This site on the Herbaspirillum head-tail joining protein poses a problem of mixed chemistry: aromatic and aliphatic side chains lie beside acidic and basic ones. A nanobody has to cover the greasy surface without stranding those charges away from water. Every structure and outcome here is computed rather than measured, so real binding may differ.

Target: MKLAEDLTTFFRDFGENAHWQPSTGGQALDVLVIFDNPDDLVLGDQLLVQNTSTIMYVTGSLPGLAEEEVLTINGVQWRVQQPPKAVEDGKLTVAQIIEA

Starting nanobody: QVQLQESGGGLVQAGGSLRLSCAASGRLSRFKGAGWYRQAPGKEREFVATIFGLVITRYADSVKGRFTISRDNAKNTVYLQMNSLKPEDTAVYYCAASSRVRVVDDRLAMEEPYWGQGTQVTVSS

The predicted pose of the binder on its target:
């Protein structure tokens, strides 16, 4: 499909590898995702704003990814905080994540 | 620090065409998204078109089918081809680009984009 090929280029150019071993077992997956990891806002020792980290991926490329699943990105484990949400007419999926 | 500079605006008769260019001072290939917005006198700035990567495009309903956004990372430039221009397209057109993407209303959007200075487009009857 032409659209699928177009999306592949976007992830090739800007994506980072996410390694996911599903908690239910089965084959681990390695998928390019758009990883957004903004810094928190801190004043002294107090956390004023905790920014949310996210991944975005081609819908269906992480089948069954759900709340509490754990992925590894750049050697760091991340836990999915909420059910992933489809966007762009279901072509892409976004998940909020927090360092596990 | 990135600077964006629009060019290609001007006066054109209705039915005519213009091609806007937006030159980036940094490497455009670092930006996940780019877009065009416009603002007519007395109105709020409005969305015209966005492109994420090279191929993920979206257009405002009012320009769909007449305008085409593109980008050329080798030339460090974002384009807006505007065809079948109408007087209602008269506005200052602004280029935007961002290295960050977020989701707004189930669509990709640029997060904290850099903005250009704008270029005037005037479409006469």
């Amino acid at each position: 499909m032409k659209l699928a090929e177009d999306l592949t280029t976007f992830f090739r150019d800007f994506g980072e590898n996410a390694h996911w071993q599903p908690s239910t077992g089965g084959q681990a997956l390695d998928v390019l995702v758009i990883f957004d990891n903004p810094d928190d806002l801190v004043l002294g020792d107090q956390l004023l704003v905790q920014n949310t980290s996210t991944i975005m991926y081609v819908t269906g490329s992480l089948p069954g990814l759900a709340e509490e699943e754990v992925l590894t990105i750049n050697g760091v484990q991340w836990r999915v905080q909420q059910p992933p949400k489809a966007v762009e007419d279901g072509k892409l999926t976004v998940a909020q994540i927090i360092e596990a | 620090q990135v600077q964006l500079q629009e060019s290609g605006g001007g006066l054109v008769q209705a039915g005519g065409s213009l091609r806007l260019s937006c030159a980036a001072s940094g490497r455009l290939s670092r930006f996940k998204g780019a877009g065009w917005y416009r603002q007519a006198p007395g109105k709020e700035r409005e969305f015209v078109a966005t492109i994420f990567g090279l191929v993920i495009t979206r257009y405002a309903d009012s320009v769909k089918g007449r305008f085409t956004i593109s980008r050329d990372n080798a030339k460090n430039t974002v384009y807006l081809q505007m065809n079948s221009l109408k007087p209602e397209d008269t506005a200052v057109y602004y280029c935007a680009a961002s290295s960050r993407v977020r989701v707004v209303d189930d669509r990709l959007a640029m997060e904290e984009p850099y903005w250009g200075q704008g270029t005037q487009v005037t479409v006469s009857s």

Numbering runs sequentially along each chain, without an antibody scheme. All replacements are in the nanobody, and each variant is built on the current lead, the best design so far.

## Variant 1: p.Arg30Lys

Arg30 in CDR1 only grazes target Phe14. With lysine there, the variant is predicted to match the current lead, which stays. Lysine makes the same marginal contact and keeps the charge, so presumably little changes.

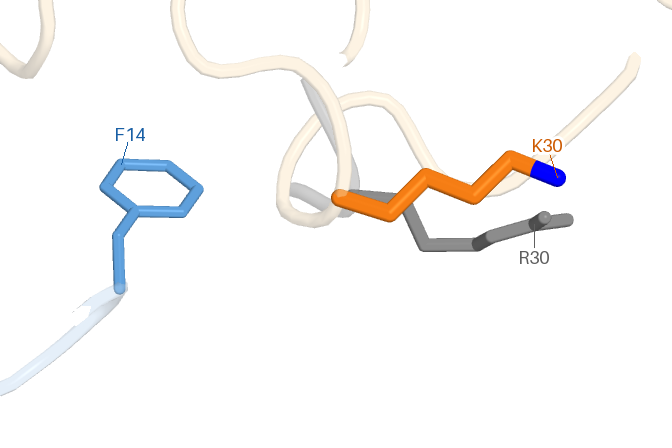
The p.Arg30Lys replacement beside target Phe14, with the old side chain gray, the new one orange and the target blue. Throughout, dashed lines are the polar contacts of just the one model drawn; the description keeps to bonds found in a majority of the models.

## Variant 2: p.Val103Leu

Val103 in CDR3 rests against target Val87. Predicted binding under p.Val103Leu is severely impaired, and valine stays. No reliable complex emerges. Leucine is also hydrophobic, but it branches farther from the backbone, so the likely problem is shape.

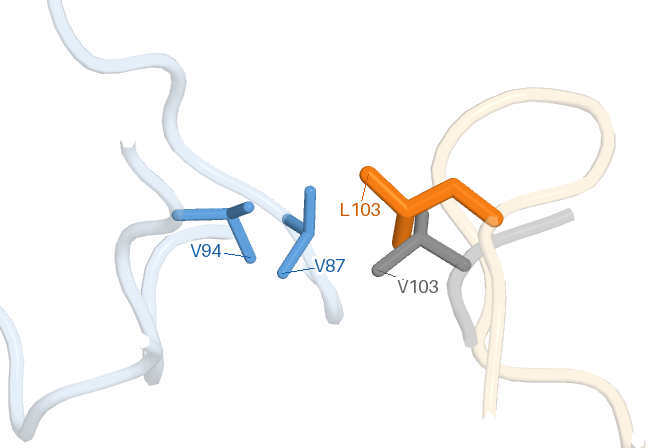
The p.Val103Leu replacement with target Val87 and Val94.

## Variant 3: p.Leu54Asn

Leu54 in CDR2 has no lasting contact with the target. With asparagine, computed affinity improves, and this variant becomes the current lead. Asn54 finds no steady partner either, so the contacts do not explain the gain.

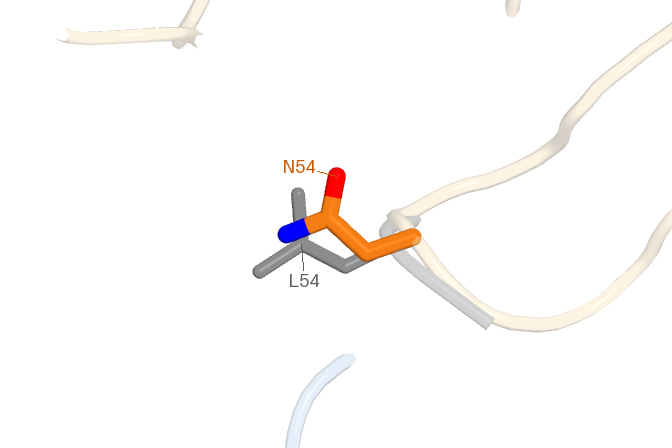
The p.Leu54Asn replacement, with no target residue near enough to draw.

## Variant 4: p.Phe31Leu, p.Phe52Arg, p.Val103Ser

Phe31 in CDR1 brushes target Phe14, Phe52 in CDR2 lies against target Phe10, and Val103 in CDR3 meets target Val87. If we introduce all three replacements, we can expect much looser binding, so none is kept. The nanobody has no dependable placement. Putting charged and polar groups at hydrophobic contacts is a plausible cause, though no single replacement can be blamed.

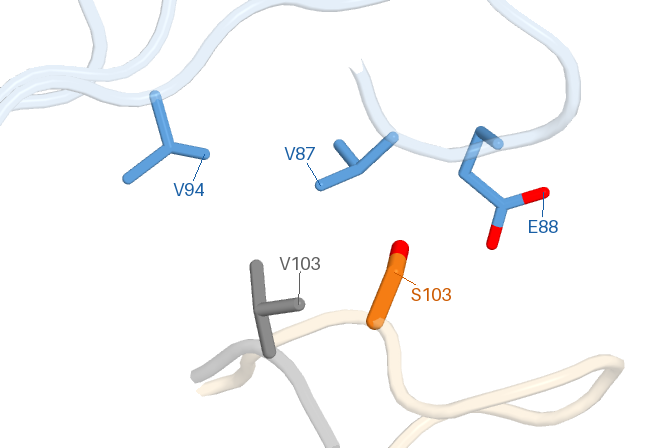
The p.Val103Ser replacement, overlaid on the earlier pose, with target Val87, Glu88 and Val94.

## Variant 5: p.Phe52Trp

This replacement enlarges the CDR2 ring that sits against target Phe10. The variant is predicted to rank level with the current lead, and Phe52 stays. Tryptophan contacts the same residue, suggesting that a larger aromatic fits but adds nothing useful.

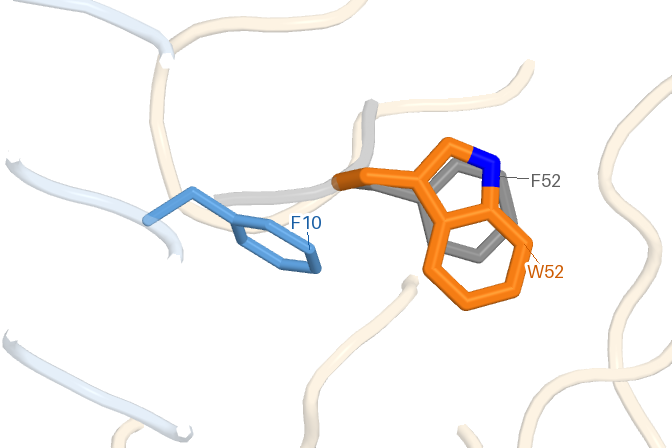
The p.Phe52Trp replacement with target Phe10.

## Variant 6: p.Phe52Leu, p.Val101Pro

Nanobody Phe52 contacts target Phe10, while Val101 in CDR3 just reaches target Ile34, Asp36 and Met56. Modelled binding suffers greatly under this pair, which is dropped. There is no trustworthy pose to inspect. Leucine removes an aromatic face, and proline restricts the backbone and removes its amide hydrogen; either could be responsible.

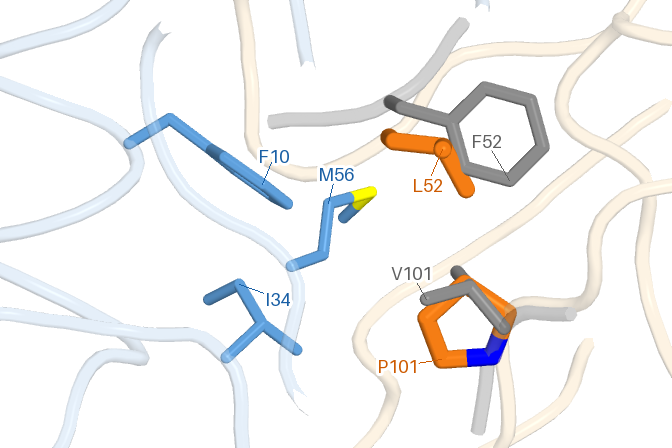
The p.Val101Pro and p.Phe52Leu replacements with target Phe10, Ile34 and Met56.

## Variant 7: p.Lys32Val, p.Ile56Val, p.Arg100Trp

Lys32 in CDR1 lies on target Phe14 and Ile34, and Ile56 in CDR2 on target Leu7 and Phe10. Arg100 in CDR3 forms a salt bridge with target Asp36. In silico, affinity falls far below that of the current lead, which stands. The binding mode becomes uncertain. Losing the salt bridge may matter, as may shortening the other side chains, but these effects cannot be separated.

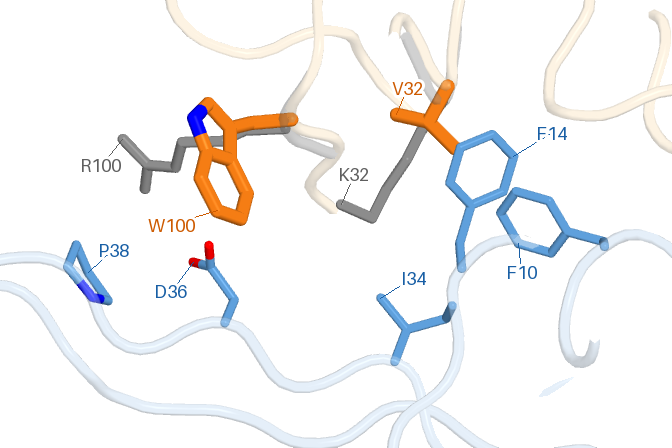
The p.Arg100Trp and p.Lys32Val replacements, overlaid on the earlier pose, with target Phe10, Phe14, Ile34, Asp36 and Pro38.

## Variant 8: p.Val101Phe

Val101 in CDR3 only skims target Ile34, Asp36 and Met56. If we put phenylalanine here, the prediction is tighter binding, and the variant becomes the current lead.

Phe101 presses against all three, plus target Thr54. The ring probably fills space over these strands that valine leaves open. Other contacts shift too: nanobody Val55, Ile56 and Val103 pick up target Leu3, Glu88 and Val94, respectively, while nanobody Leu108 loses target Leu92.

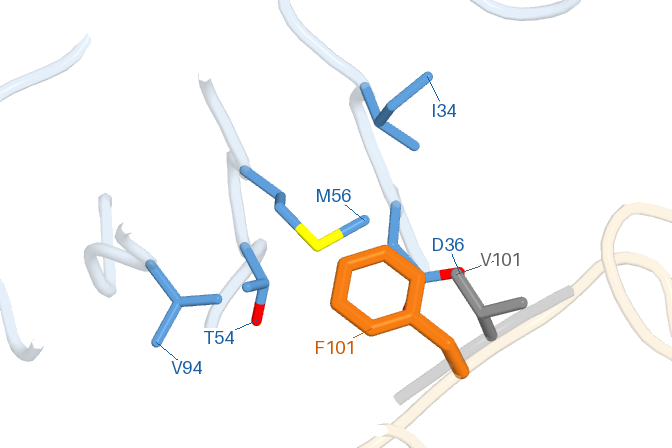
The p.Val101Phe replacement with target Ile34, Asp36, Thr54, Met56 and Val94.

## Variant 9: p.Phe52Leu, p.Gly53Lys

In the current lead, CDR2 residues Phe52 and Gly53 touch target Phe10 only lightly. This pair is predicted to underperform by a wide margin and is set aside. No convincing complex forms in the model. Lysine may crowd a place suited to glycine, but both variants carrying Leu52 fare badly, so the lost ring is also a suspect.

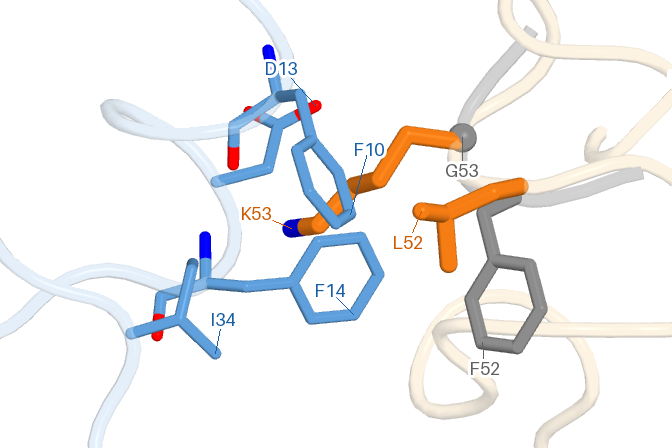
The p.Gly53Lys and p.Phe52Leu replacements, overlaid on the earlier pose, with target Phe10, Asp13, Phe14 and Ile34.

## Variant 10: p.Leu108Arg

Leu108 in CDR3 nestles against target Met56 and Glu88, and its backbone hydrogen bonds to that glutamate. Predicted binding with arginine is sharply impaired, so leucine stays. The variant cannot be placed with confidence. Despite the acid nearby, this side chain probably occupies a largely nonpolar spot where burying a charge is costly.

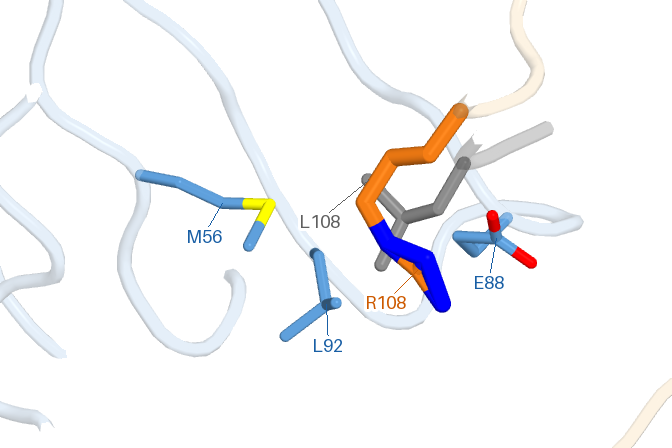
The p.Leu108Arg replacement with target Met56, Glu88 and Leu92.

## Variant 11: p.Lys32Ile, p.Val103Ile, p.Glu111Gly

Lys32 in CDR1 contacts target Phe14 and Ile34. In CDR3, Val103 contacts target Val87 and Val94, and Glu111 has no steady partner. Computed affinity rises, and all three replacements enter the current lead.

Ile32 keeps lysine's partners and adds target Phe10, Ile103 keeps valine's, and Gly111 still has none. Nanobody Val55 trades target Leu3 for Phe10, and nanobody Ile56 loses target Leu7. An uncharged side chain plausibly suits the greasy patch facing position 32, though the credit cannot be assigned. Isoleucine shares valine's beta branching, which may explain why position 103 accepts it better than leucine.

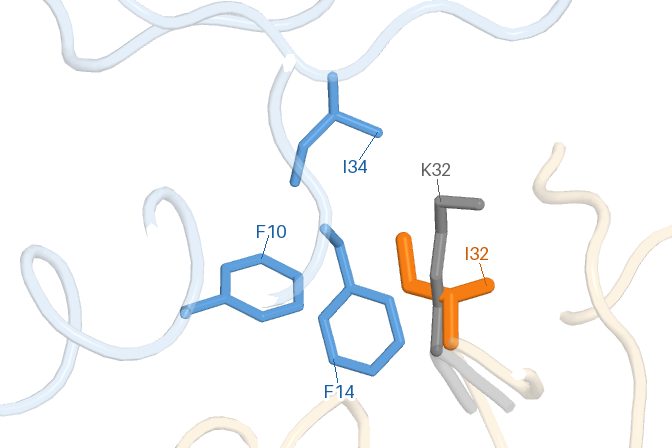
The p.Lys32Ile replacement with target Phe10, Phe14 and Ile34.

## Variant 12: p.Ile32Leu

Ile32 in CDR1 sits among target Phe10, Phe14 and Ile34. If we swap in leucine, we can expect about the same binding, so isoleucine remains. Leucine reaches the same residues, suggesting that this patch cares little about where the side chain branches.

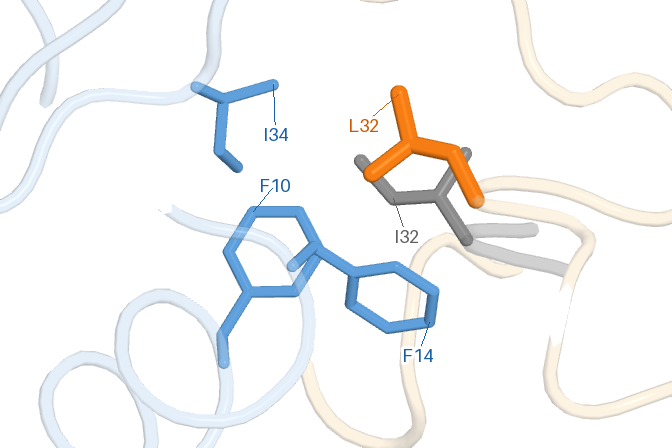
The p.Ile32Leu replacement with target Phe10, Phe14 and Ile34.

## Variant 13: p.Arg30Tyr

Arg30 in CDR1 still makes only glancing contact with target Phe14. The tyrosine variant roughly ties the current lead in the prediction and is not adopted. Its ring engages that residue no better, so the position is probably too peripheral to matter much.

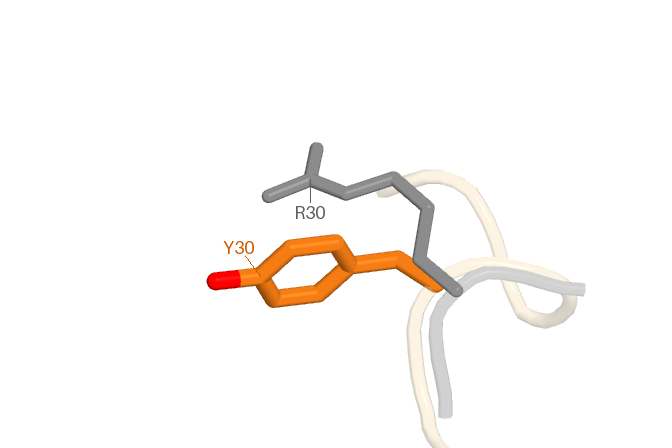
The p.Arg30Tyr replacement, with no target residue near enough to draw.

## Variant 14: p.Arg58Asn, p.Ile103Val

Arg58 in CDR2 has no persistent target contact, while Ile103 in CDR3 lies against target Val87 and Val94. Modelled binding improves under this pair, making it the current lead.

Asn58 hydrogen bonds to target Glu88, and the restored Val103 keeps the same partners. Nanobody Val55 gains target Leu7, while nanobody Ile56 loses target Phe10. A short amide may line up with the glutamate better than a long, flexible arginine, but neither replacement is tested alone.

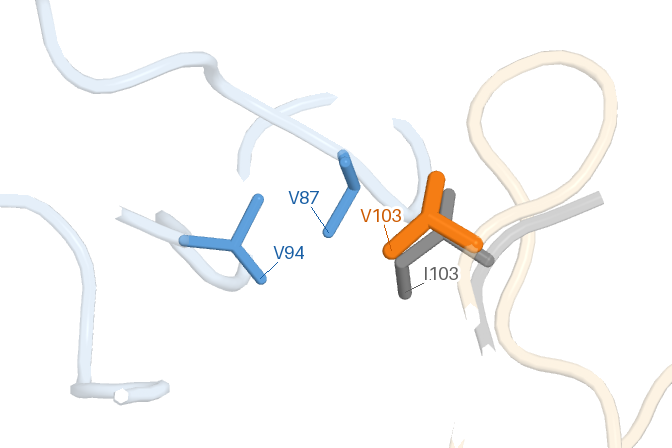
The p.Ile103Val replacement with target Val87 and Val94.

## Variant 15: p.Ile32Leu, p.Arg100Ile, p.Leu108Lys

Nanobody Ile32 touches target Phe10, Phe14 and Ile34. In CDR3, Arg100 pairs with target Asp36 and lies along target Pro38 and Leu41, while Leu108 meets target Met56 and Glu88. In silico, affinity drops steeply, and the current lead stands.

No reliable pose results. Since p.Ile32Leu alone is neutral in an earlier lead, suspicion falls on the lost salt bridge at 100, the new charge at 108, or both.

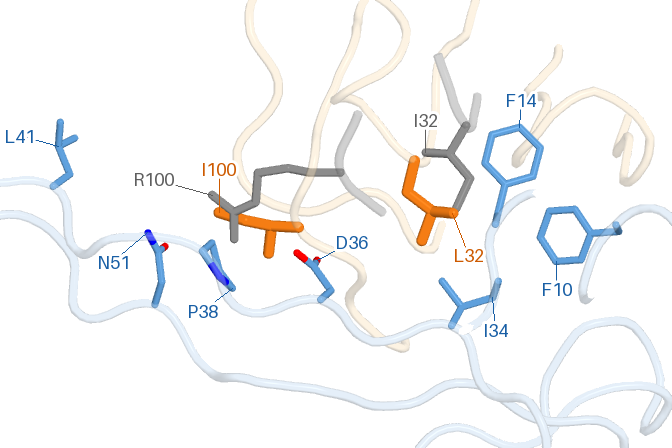
The p.Ile32Leu and p.Arg100Ile replacements with target residues including Phe10, Phe14, Ile34, Asp36, Pro38 and Leu41.

## Variant 16: p.Asp106Gly

Asp106 in CDR3 forms a salt bridge with target Lys85 and a backbone-to-backbone hydrogen bond with target Glu88. If we introduce glycine, predicted binding holds steady, and Asp106 stays.

The backbone bond survives, but the salt bridge goes, and nanobody Arg107 no longer leans on target Glu88. The lost charge pair apparently contributes little, perhaps because water competes for it.

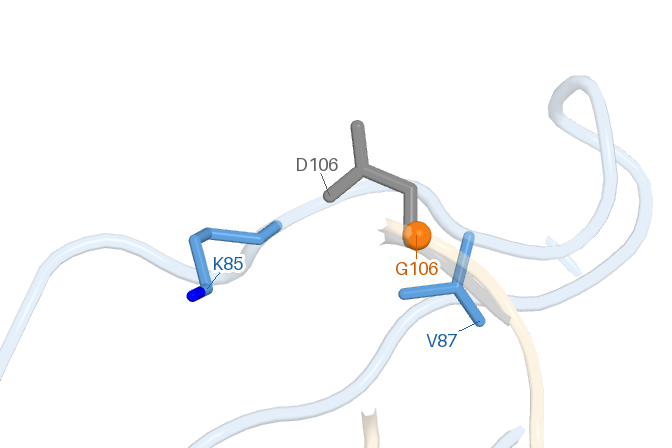
The p.Asp106Gly replacement with target Lys85 and Val87.

## Variant 17: p.Arg107Gly

Arg107 in CDR3 rests on target Glu88 and forms salt bridges with it and target Asp89. The glycine variant is predicted to underperform the current lead, so arginine stays. Gly107 scarcely reaches the glutamate. The likely cost is lost charge pairing with this acidic loop, possibly with added flexibility.

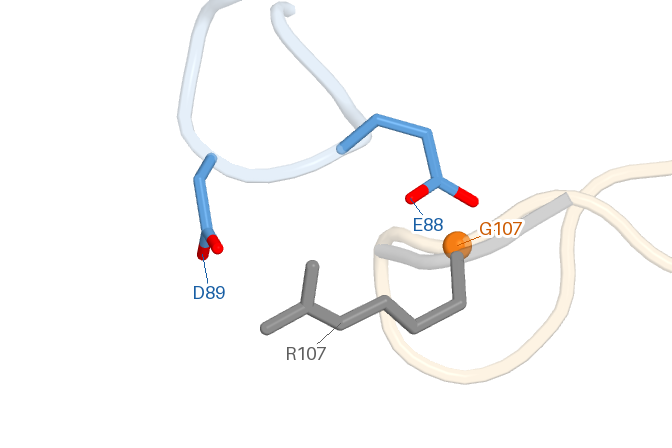
The p.Arg107Gly replacement with target Glu88 and Asp89.

## The final design and what the target wants

Variant 14 is the best overall and is predicted to bind far better than the start. It carries p.Lys32Ile, p.Leu54Asn, p.Arg58Asn, p.Val101Phe and p.Glu111Gly, and its interface is modelled with confidence.

Final nanobody: QVQLQESGGGLVQAGGSLRLSCAASGRLSRFIGAGWYRQAPGKEREFVATIFGNVITNYADSVKGRFTISRDNAKNTVYLQMNSLKPEDTAVYYCAASSRFRVVDDRLAMGEPYWGQGTQVTVSS

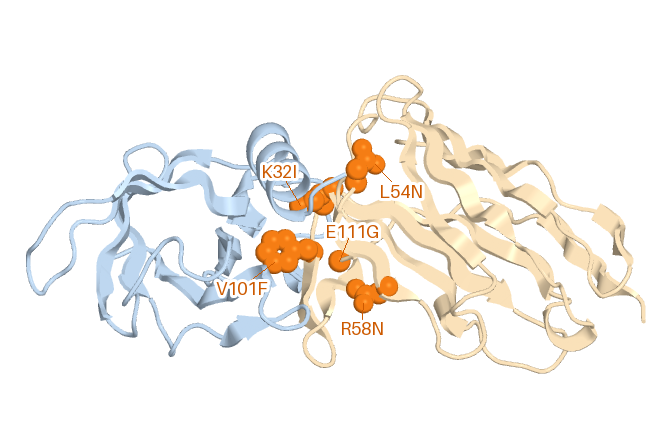
The final complex, with the target pale blue, the nanobody pale orange and side chains that differ from the start as orange spheres.

The predictions favor hydrophobic cover for the target's helical residues: isoleucine or leucine at nanobody position 32 against target Phe10 and Phe14, an aromatic at 52 against target Phe10, and Val55 alongside. Over the strands, they favor nanobody Phe101 on target Ile34, Thr54 and Met56, a beta-branched hydrophobic residue at 103 on target Val87 and Val94, and nanobody Leu108 on target Met56. Nanobody Ile56 adds contact with target Glu88 and Leu92.

Among polar contacts, the clearest support is for nanobody Arg107 facing target Glu88 and Asp89. Nanobody Arg100 against target Asp36 and nanobody Asn58 against target Glu88 also look worth keeping, though that evidence comes from combined replacements. Asparagine is favored at 54 for reasons the contacts do not reveal, while 30 and 106 tolerate the replacements tried.

The predictions argue against leucine at 103, a positive charge at 108 and glycine at 107. Less directly, they also warn against losing the ring at 52 or the arginine at 100.